The starting design was a nanobody that lay against acylphosphatase from Tephritidae, using its framework as well as its three CDR loops. All structures and binding effects described here, however plausible, were computed rather than measured.

Target sequence: MSVELPKPRVKKVELYACEFEISARVPRELFNQFLENEINELGIRGWAQEIDDGCIKGRLEGEISKMDKLKAVLRNSPQFGSKIIGTVFGELRKIQKYTGIKFEIIC

Starting nanobody: EVQLVESGGGLVQPGGSLTLSCAASGFGTKLYISAWYRQAPGKKRELVAYIEVGGPPLYMKSVKGRFTISRDNAKNSVYLQMNSLRAEDTAVYYCAAAPENGTRFYWGQGTLVTVSS

Here is the predicted structure of the unmutated complex.
């Protein structure tokens, strides 16, 4: 009589996308590296582009829990604090797969 | 117009030390944040270290513990002390600075650091 071992379950990850905008009064060359590092460290993917001085707009793809962590990082940043003057996150839309392999700010 | 002039680059052996200096001149505004960036051939420019008035210095992970950024407010100068240099530190090093609430750095022309035996 053989004992059937339970097969490991592959946990399905639900992915979402949203647009976002961030305004900061920090040199963009410094802020962009901060933002790329934080977003990539969370495993969020996507892209952003500068739209005017101090403002970045783009798209995020990832798990809702990771996006919530990003929002907390931006709200509570000890490095930049009140210099992050605005954040806007658009409607979440469910997606089936990532469209890229990382987050990048496109110059 | 603000001008930033780097100096102190050169050829140094692995394990050696070098001090980079950046002199700021032509101020109409107080500079609040200063940084060092570097760019190796074929790579994107990357932040090495930065410091703002009243704040602690911050470093990229690969240089933390080996490099030290400091300011001399009386001379409007910023320095990068580089110790325990490695071949991968070879790059053109750029000084950058901005006034409070500035959204763009002013940049120097760069100084070459070569770490080679």
């Amino acid at each position: 009589m053989s004992v059937e071992l339970p097969k490991p379950r592959v946990k399905k990850v639900e992915l979402y996308a949203c647009e976002f905008e961030i305004s900061a009064r920090v040199p963009r060359e410094l802020f962009n590296q901060f933002l790329e590092n934080e977003i990539n460290e969370l495993g969020i993917r996507g892209w952003a582009q500068e739209i005017d001085d101090g403002c970045i707009k783009g798209r995020l793809e990832g798990e809702i829990s990771k996006m919530d962590k990003l929002k907390a990082v931006l709200r509570n940043s000890p490095q930049f604090g009140s210099k992050i003057i605005g954040t806007v996150f658009g409607e979440l839309r469910k997606i089936q797969k990532y469209t890229g392999i990382k987050f990048e700010i496109i110059c | 117009e603000v001008q930033l002039v780097e100096s102190g680059g050169g050829l140094v052996q692995p394990g050696g030390s070098l001090t980079l200096s950046c002199a700021a001149s032509g101020f109409g505004t107080k500079l609040y944040i200063s940084a060092w960036y570097r760019q190796a051939p074929g790579k994107k420019r990357e932040l090495v270290a930065y410091i703002e008035v009243g704040g602690p210095p911050l470093y990229m992970k690969s240089v933390k513990g080996r490099f030290t950024i400091s300011r001399d407010n009386a001379k409007n100068s910023v320095y990068l002390q580089m110790n325990s240099l490695r071949a991968e530190d070879t790059a053109v090093y750029y000084c950058a600075a901005a006034p409070e609430n500035g959204t763009r750095f002013y940049w120097g022309q760069g100084t070459l650091v070569t770490v080679s035996s």

Numbering runs sequentially along each chain and follows no antibody scheme. The binder's I33, Y37, L47, Y50, F105 and W107 gathered around target P27, E29 and L30, where a loop enters a helix. In CDR3, T103 made a backbone-to-backbone hydrogen bond with target R28, while R104 lay against that same arginine and paired with target E50. In CDR2, E52 formed a salt bridge with target K83, and L58 rested on target Q79.

The first variant changed Y to G at position 50, E to N at position 52 and T to F at position 103, and came out behind the starting design in the prediction. It could not be placed reliably on the target. Glycine removed the ring that had covered target L30, a plausible cost, but the three effects could not be separated.

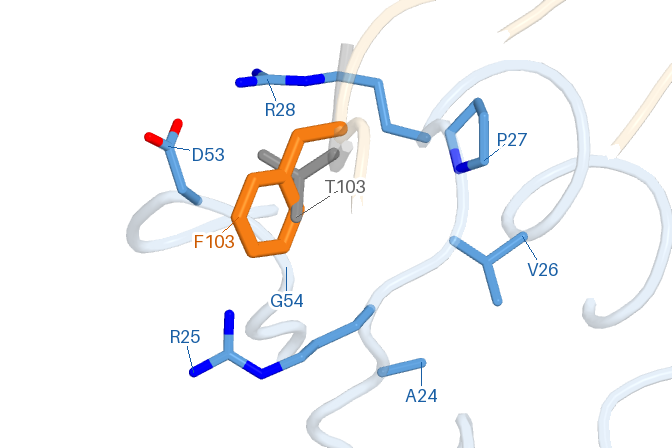
T to F at position 103 near target R28, D53 and G54, with the old side chain gray, the new one orange and target residues blue. The close-ups each come from a single predicted structure, whose polar contacts are dashed; the text goes by what most predictions agree on, which may be fewer bonds.

Changing E to Y at position 52 and T to K at position 103 left the prediction about level. Y52 gave up the salt bridge to target K83 and leaned on target Q79, while K103 kept the backbone bond to target R28. Binder E100 and N101 took up contact with K83, perhaps compensating. The starting sequence remained the working design.

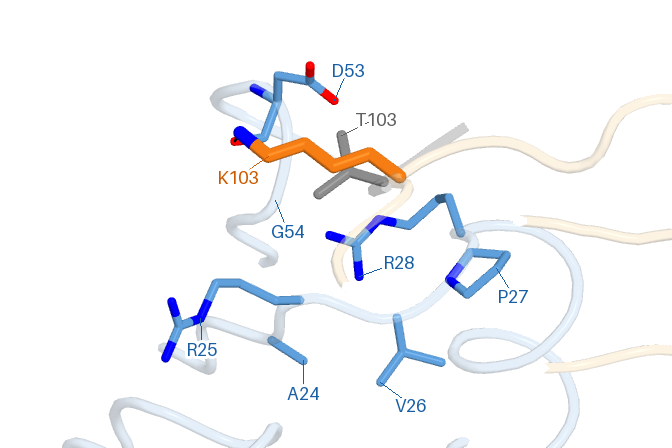
T to K at position 103, beside target R28 and D53.

With N to M at position 101 and T to I at position 103, the next variant came out far behind in the prediction. The original CDR3 residues had touched target R25, R28, D53 and G54. No dependable binding arrangement emerged for their hydrophobic replacements, so contacts could not explain the loss.

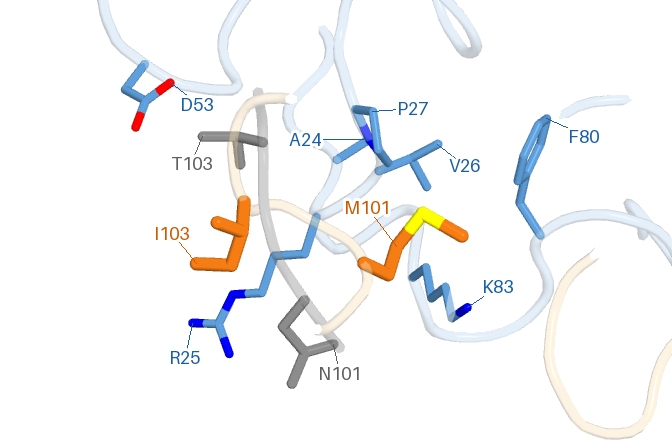
N to M at position 101 and T to I at position 103, overlaid on the earlier pose near target R25, D53 and K83.

A variant carrying N to G at position 101 and R to E at position 104 roughly tied with the working design in the prediction. Glycine lost most of the contact with target R25. Glutamate turned a like-charge encounter with target R28 into a salt bridge, but surrendered the pairing with target E50 and sat near the target's acidic D53. Gains and losses may have cancelled.

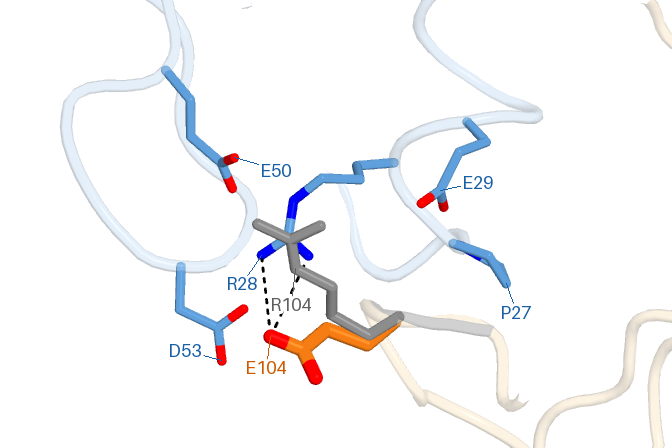
R to E at position 104, among target R28, E50 and D53.

Three substitutions, Y to F at position 32, L to Y at position 58 and R to E at position 104, together came out ahead in the prediction. Position 32 in CDR1 only grazed target K83 with either ring. Y58 kept the contact with target Q79 and added a hydrogen bond to the backbone of target P78, which a leucine side chain cannot make. E104 again paired with target R28. Either new bond could have helped, and all three substitutions entered the working design.

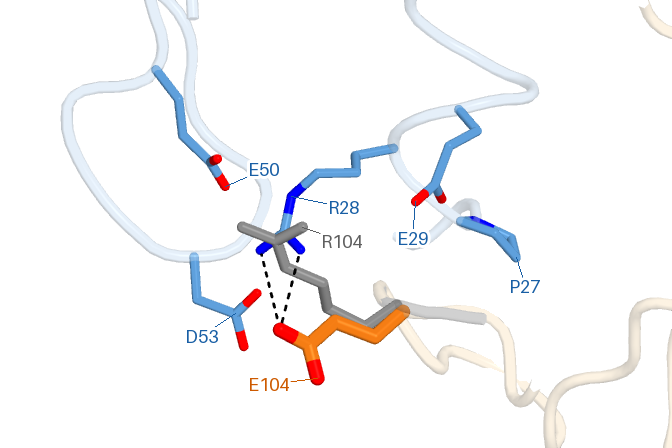
R to E at position 104, with target P27, R28, E29, E50 and D53.

The prediction put the combination of N to D at position 101, T to K at position 103 and F to N at position 105 far behind. Its placement on the target was uncertain. Since K103 had been tolerated earlier, suspicion fell on the new acid and on the loss of the F105 ring, which had covered target P27, E29 and L30.

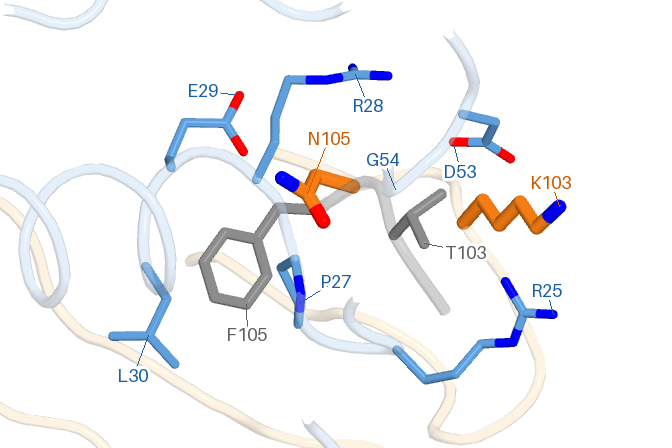
T to K at position 103 and F to N at position 105, overlaid on the earlier pose near target P27 to L30 and D53.

Substituting Y to R at position 58 and G to L at position 102 also left a variant far behind in the prediction. Arginine still lay against target Q79 but lost the hydrogen bond to target P78. Leucine, like glycine, hardly reached target R25, V26 and P27. The lost bond or reduced CDR3 flexibility may have mattered, though the contacts changed little for so large a drop.

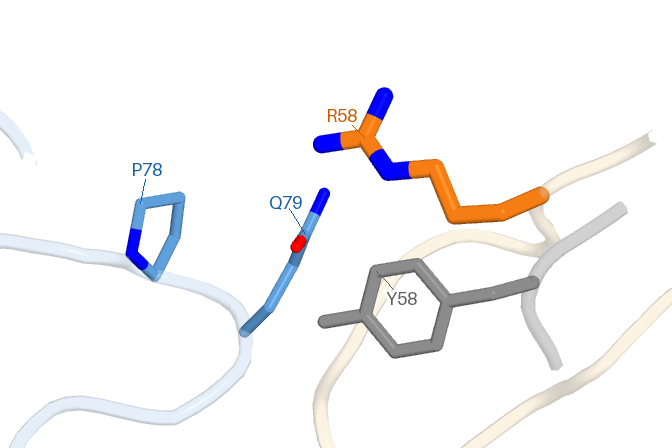
Y to R at position 58, beside target P78 and Q79.

Next, K to S at position 30, T to I at position 103 and E to K at position 104 came out behind in the prediction. Binder position 30 had no lasting contact either way, and I103 preserved the backbone bond to target R28. Lysine at 104 lost both its packing and its salt bridge with that arginine, making the charge reversal a likely contributor.

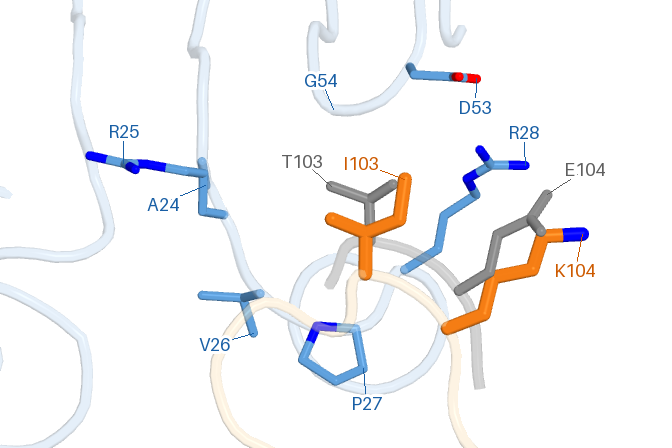
T to I at position 103 and E to K at position 104, near target P27, R28 and D53.

On its own, N to G at position 101 made no appreciable difference to the prediction. Contact with target R25 dwindled, suggesting that this packing contributed little. The working design kept its asparagine.

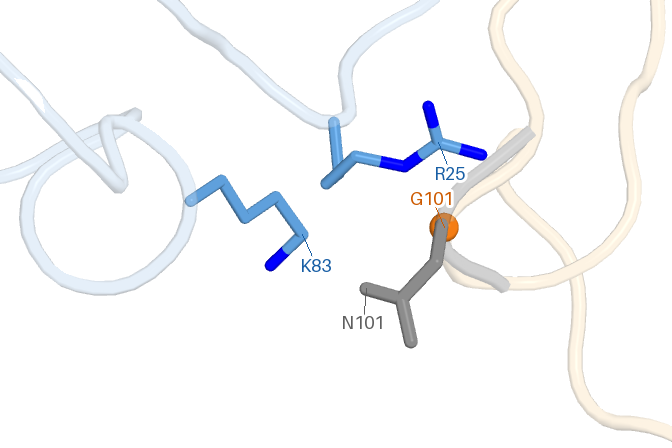
N to G at position 101, with target R25 and K83.

At the same site, N to D at position 101 came out behind in the prediction. Aspartate stayed against target R25 and even gained a salt bridge with target K83, so the contacts did not explain the result. One possibility is that stripping water from the charge cost more than the pairing returned.

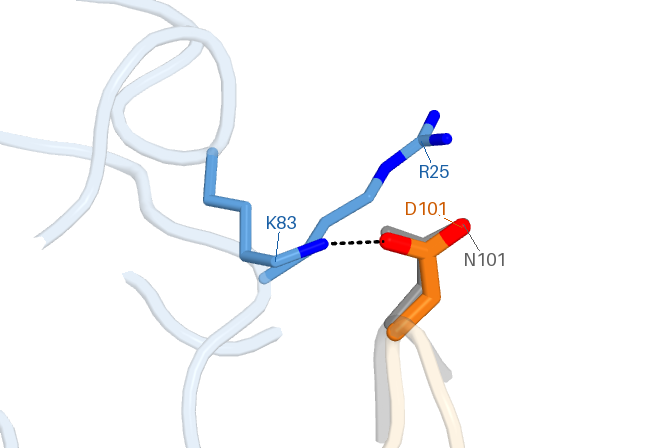
N to D at position 101, with target R25 and K83.

A single CDR2 substitution, Y to F at position 50, came out ahead in the prediction. Tyrosine had touched target L30 and hydrogen-bonded to target Q79. Phenylalanine nestled among target L30, F34, Q79 and F80. Removing the hydroxyl apparently let the ring settle into a largely hydrophobic patch, and elsewhere framework R45 gained a salt bridge with target E29. F50 was carried forward.

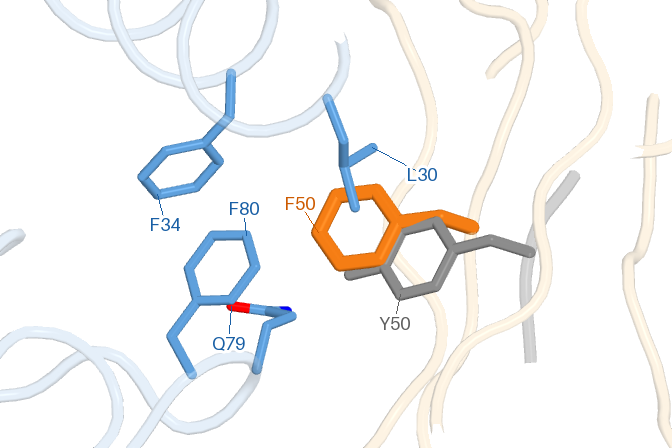
Y to F at position 50, among target L30, F34, Q79 and F80.

Pairing P to E at position 57 with F to R at position 105 sent the variant far behind in the prediction. Position 57 remained at the fringe of target Q79. R105 formed a salt bridge with target E29 but abandoned the ring's packing on target P27 and L30, and binder T103 and E104 lost their bonds to target R28. This suggested that the ring helped hold CDR3 in place.

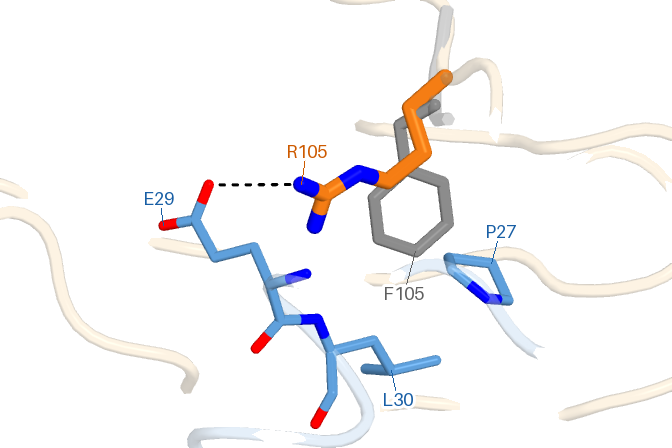
F to R at position 105, near target P27, E29 and L30.

The prediction was essentially unchanged by G to E at position 102. Neither residue did more than brush target R25, V26 and P27, and the working design stayed as it was.

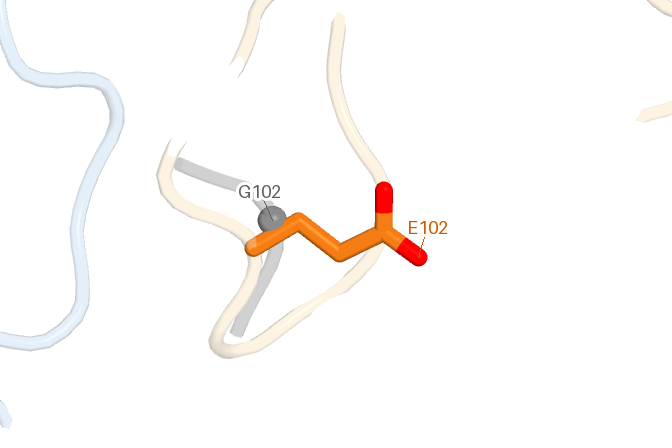
G to E at position 102, with no target residue close enough to be drawn.

When E to N at position 52 accompanied G to E at position 102, the variant came out ahead in the prediction. By this stage E52 merely rested on target Q79. Asparagine kept that contact and added a hydrogen bond to its backbone, plausibly because an amide can donate as well as accept. E102 remained peripheral and had been neutral alone, which pointed to N52 as the main contributor. Both joined the working design.

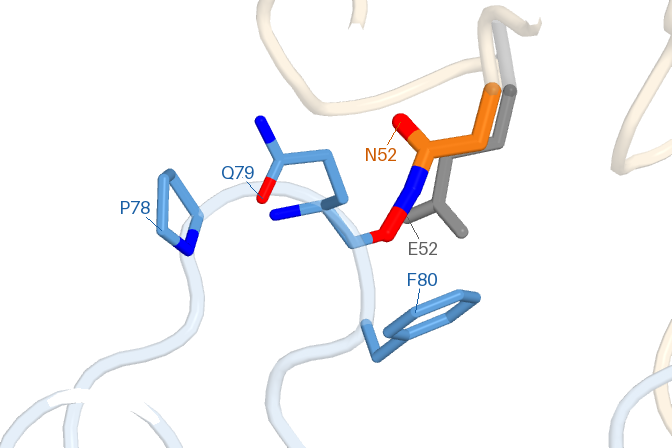
E to N at position 52, beside target P78, Q79 and F80.

A variant with L to P at position 31 and E to Y at position 104 fell behind in the prediction. Tyrosine replaced the salt bridge to target R28 with a hydrogen bond. Position 31 had no stable contact before or after, but its CDR1 neighbours F32 and I33 lost their packing on target K83 and P27, respectively. The missing charge, a loop altered by proline, or both could have been responsible.

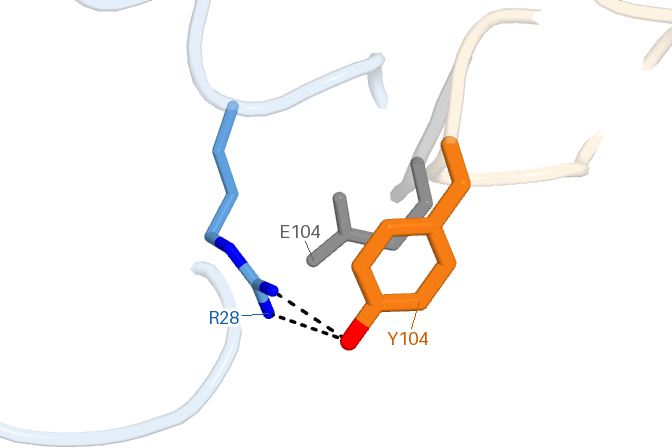
E to Y at position 104, beside target R28.

Together, P to I at position 56 and T to L at position 103 came out ahead in the prediction. Isoleucine extended the CDR2 contact from target P78 to include Q79. Leucine gave up threonine's hydrogen bond to target D53 but lay against target R25, R28 and G54, keeping the backbone bond. Binder N52 and P57 also gained hydrogen bonds to target P78 and Q79, respectively. A closer fit at either site may explain the gain, and both substitutions were retained.

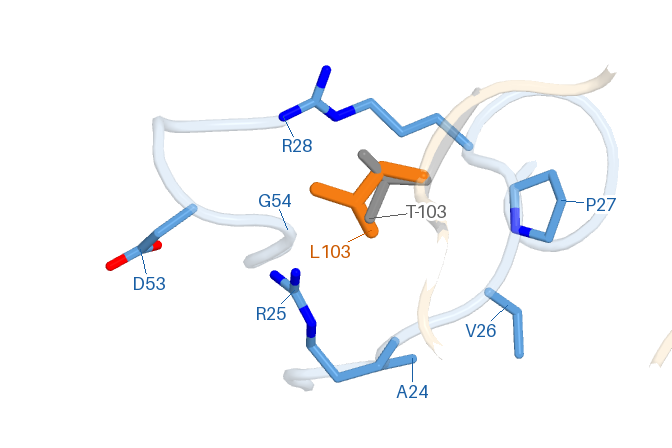
T to L at position 103, among target R25, R28, D53 and G54.

Changing Y to F at position 58, E to A at position 100 and F to Y at position 105 put the variant far behind in the prediction. Y58 had by now formed hydrogen bonds with target N37 and E38, and phenylalanine kept the packing but lost both bonds. Alanine removed the salt bridge to target K83, while Y105 still covered target P27 and L30. The lost polar contacts offered the simplest explanation, although no substitution was isolated.

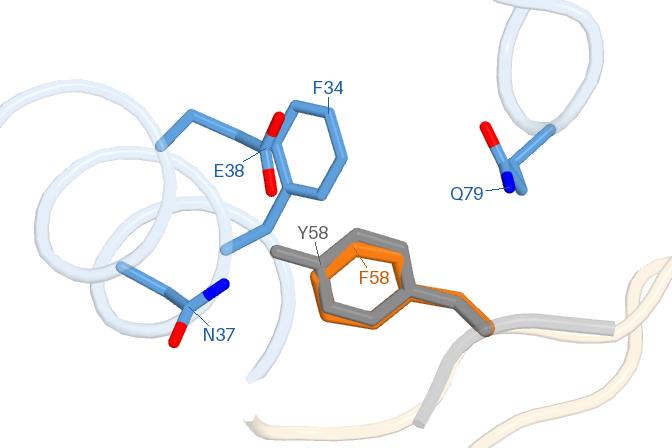
Y to F at position 58, near target F34, N37, E38 and Q79.

The best design overall carried F32, F50, N52, I56, Y58, E102, L103 and E104. It came out far ahead of the starting design in the prediction, with a confidently modelled interface.

Final sequence: EVQLVESGGGLVQPGGSLTLSCAASGFGTKLFISAWYRQAPGKKRELVAFINVGGIPYYMKSVKGRFTISRDNAKNSVYLQMNSLRAEDTAVYYCAAAPENELEFYWGQGTLVTVSS

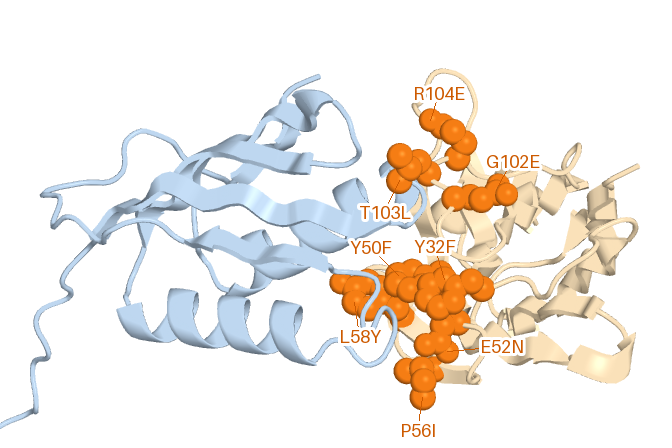
The final complex, with the target pale blue, the binder pale orange and side chains that differ from the start as orange spheres.

The predictions favored a binder that covered the target's P27, L30, F34 and F80 with nonpolar side chains, notably phenylalanines at binder positions 50 and 105, while framework Y37, R45 and W107 surrounded target E29. Along target P78 and Q79, they favored a neutral amide at 52 and, as part of a pair of substitutions, isoleucine at 56. The leading designs had tyrosine at 58, able both to pack and to hydrogen-bond, and acids at 100 and 104 facing target K83 and R28. Leucine at 103 combined packing with the backbone bond to R28, although variants with isoleucine or phenylalanine there fell behind.

The predictions disfavored aspartate at 101, and combinations that replaced F105 or Y58 or removed the acid at 100 or 104. A new salt bridge was no guarantee of better predicted binding, least of all when it came at the expense of aromatic packing.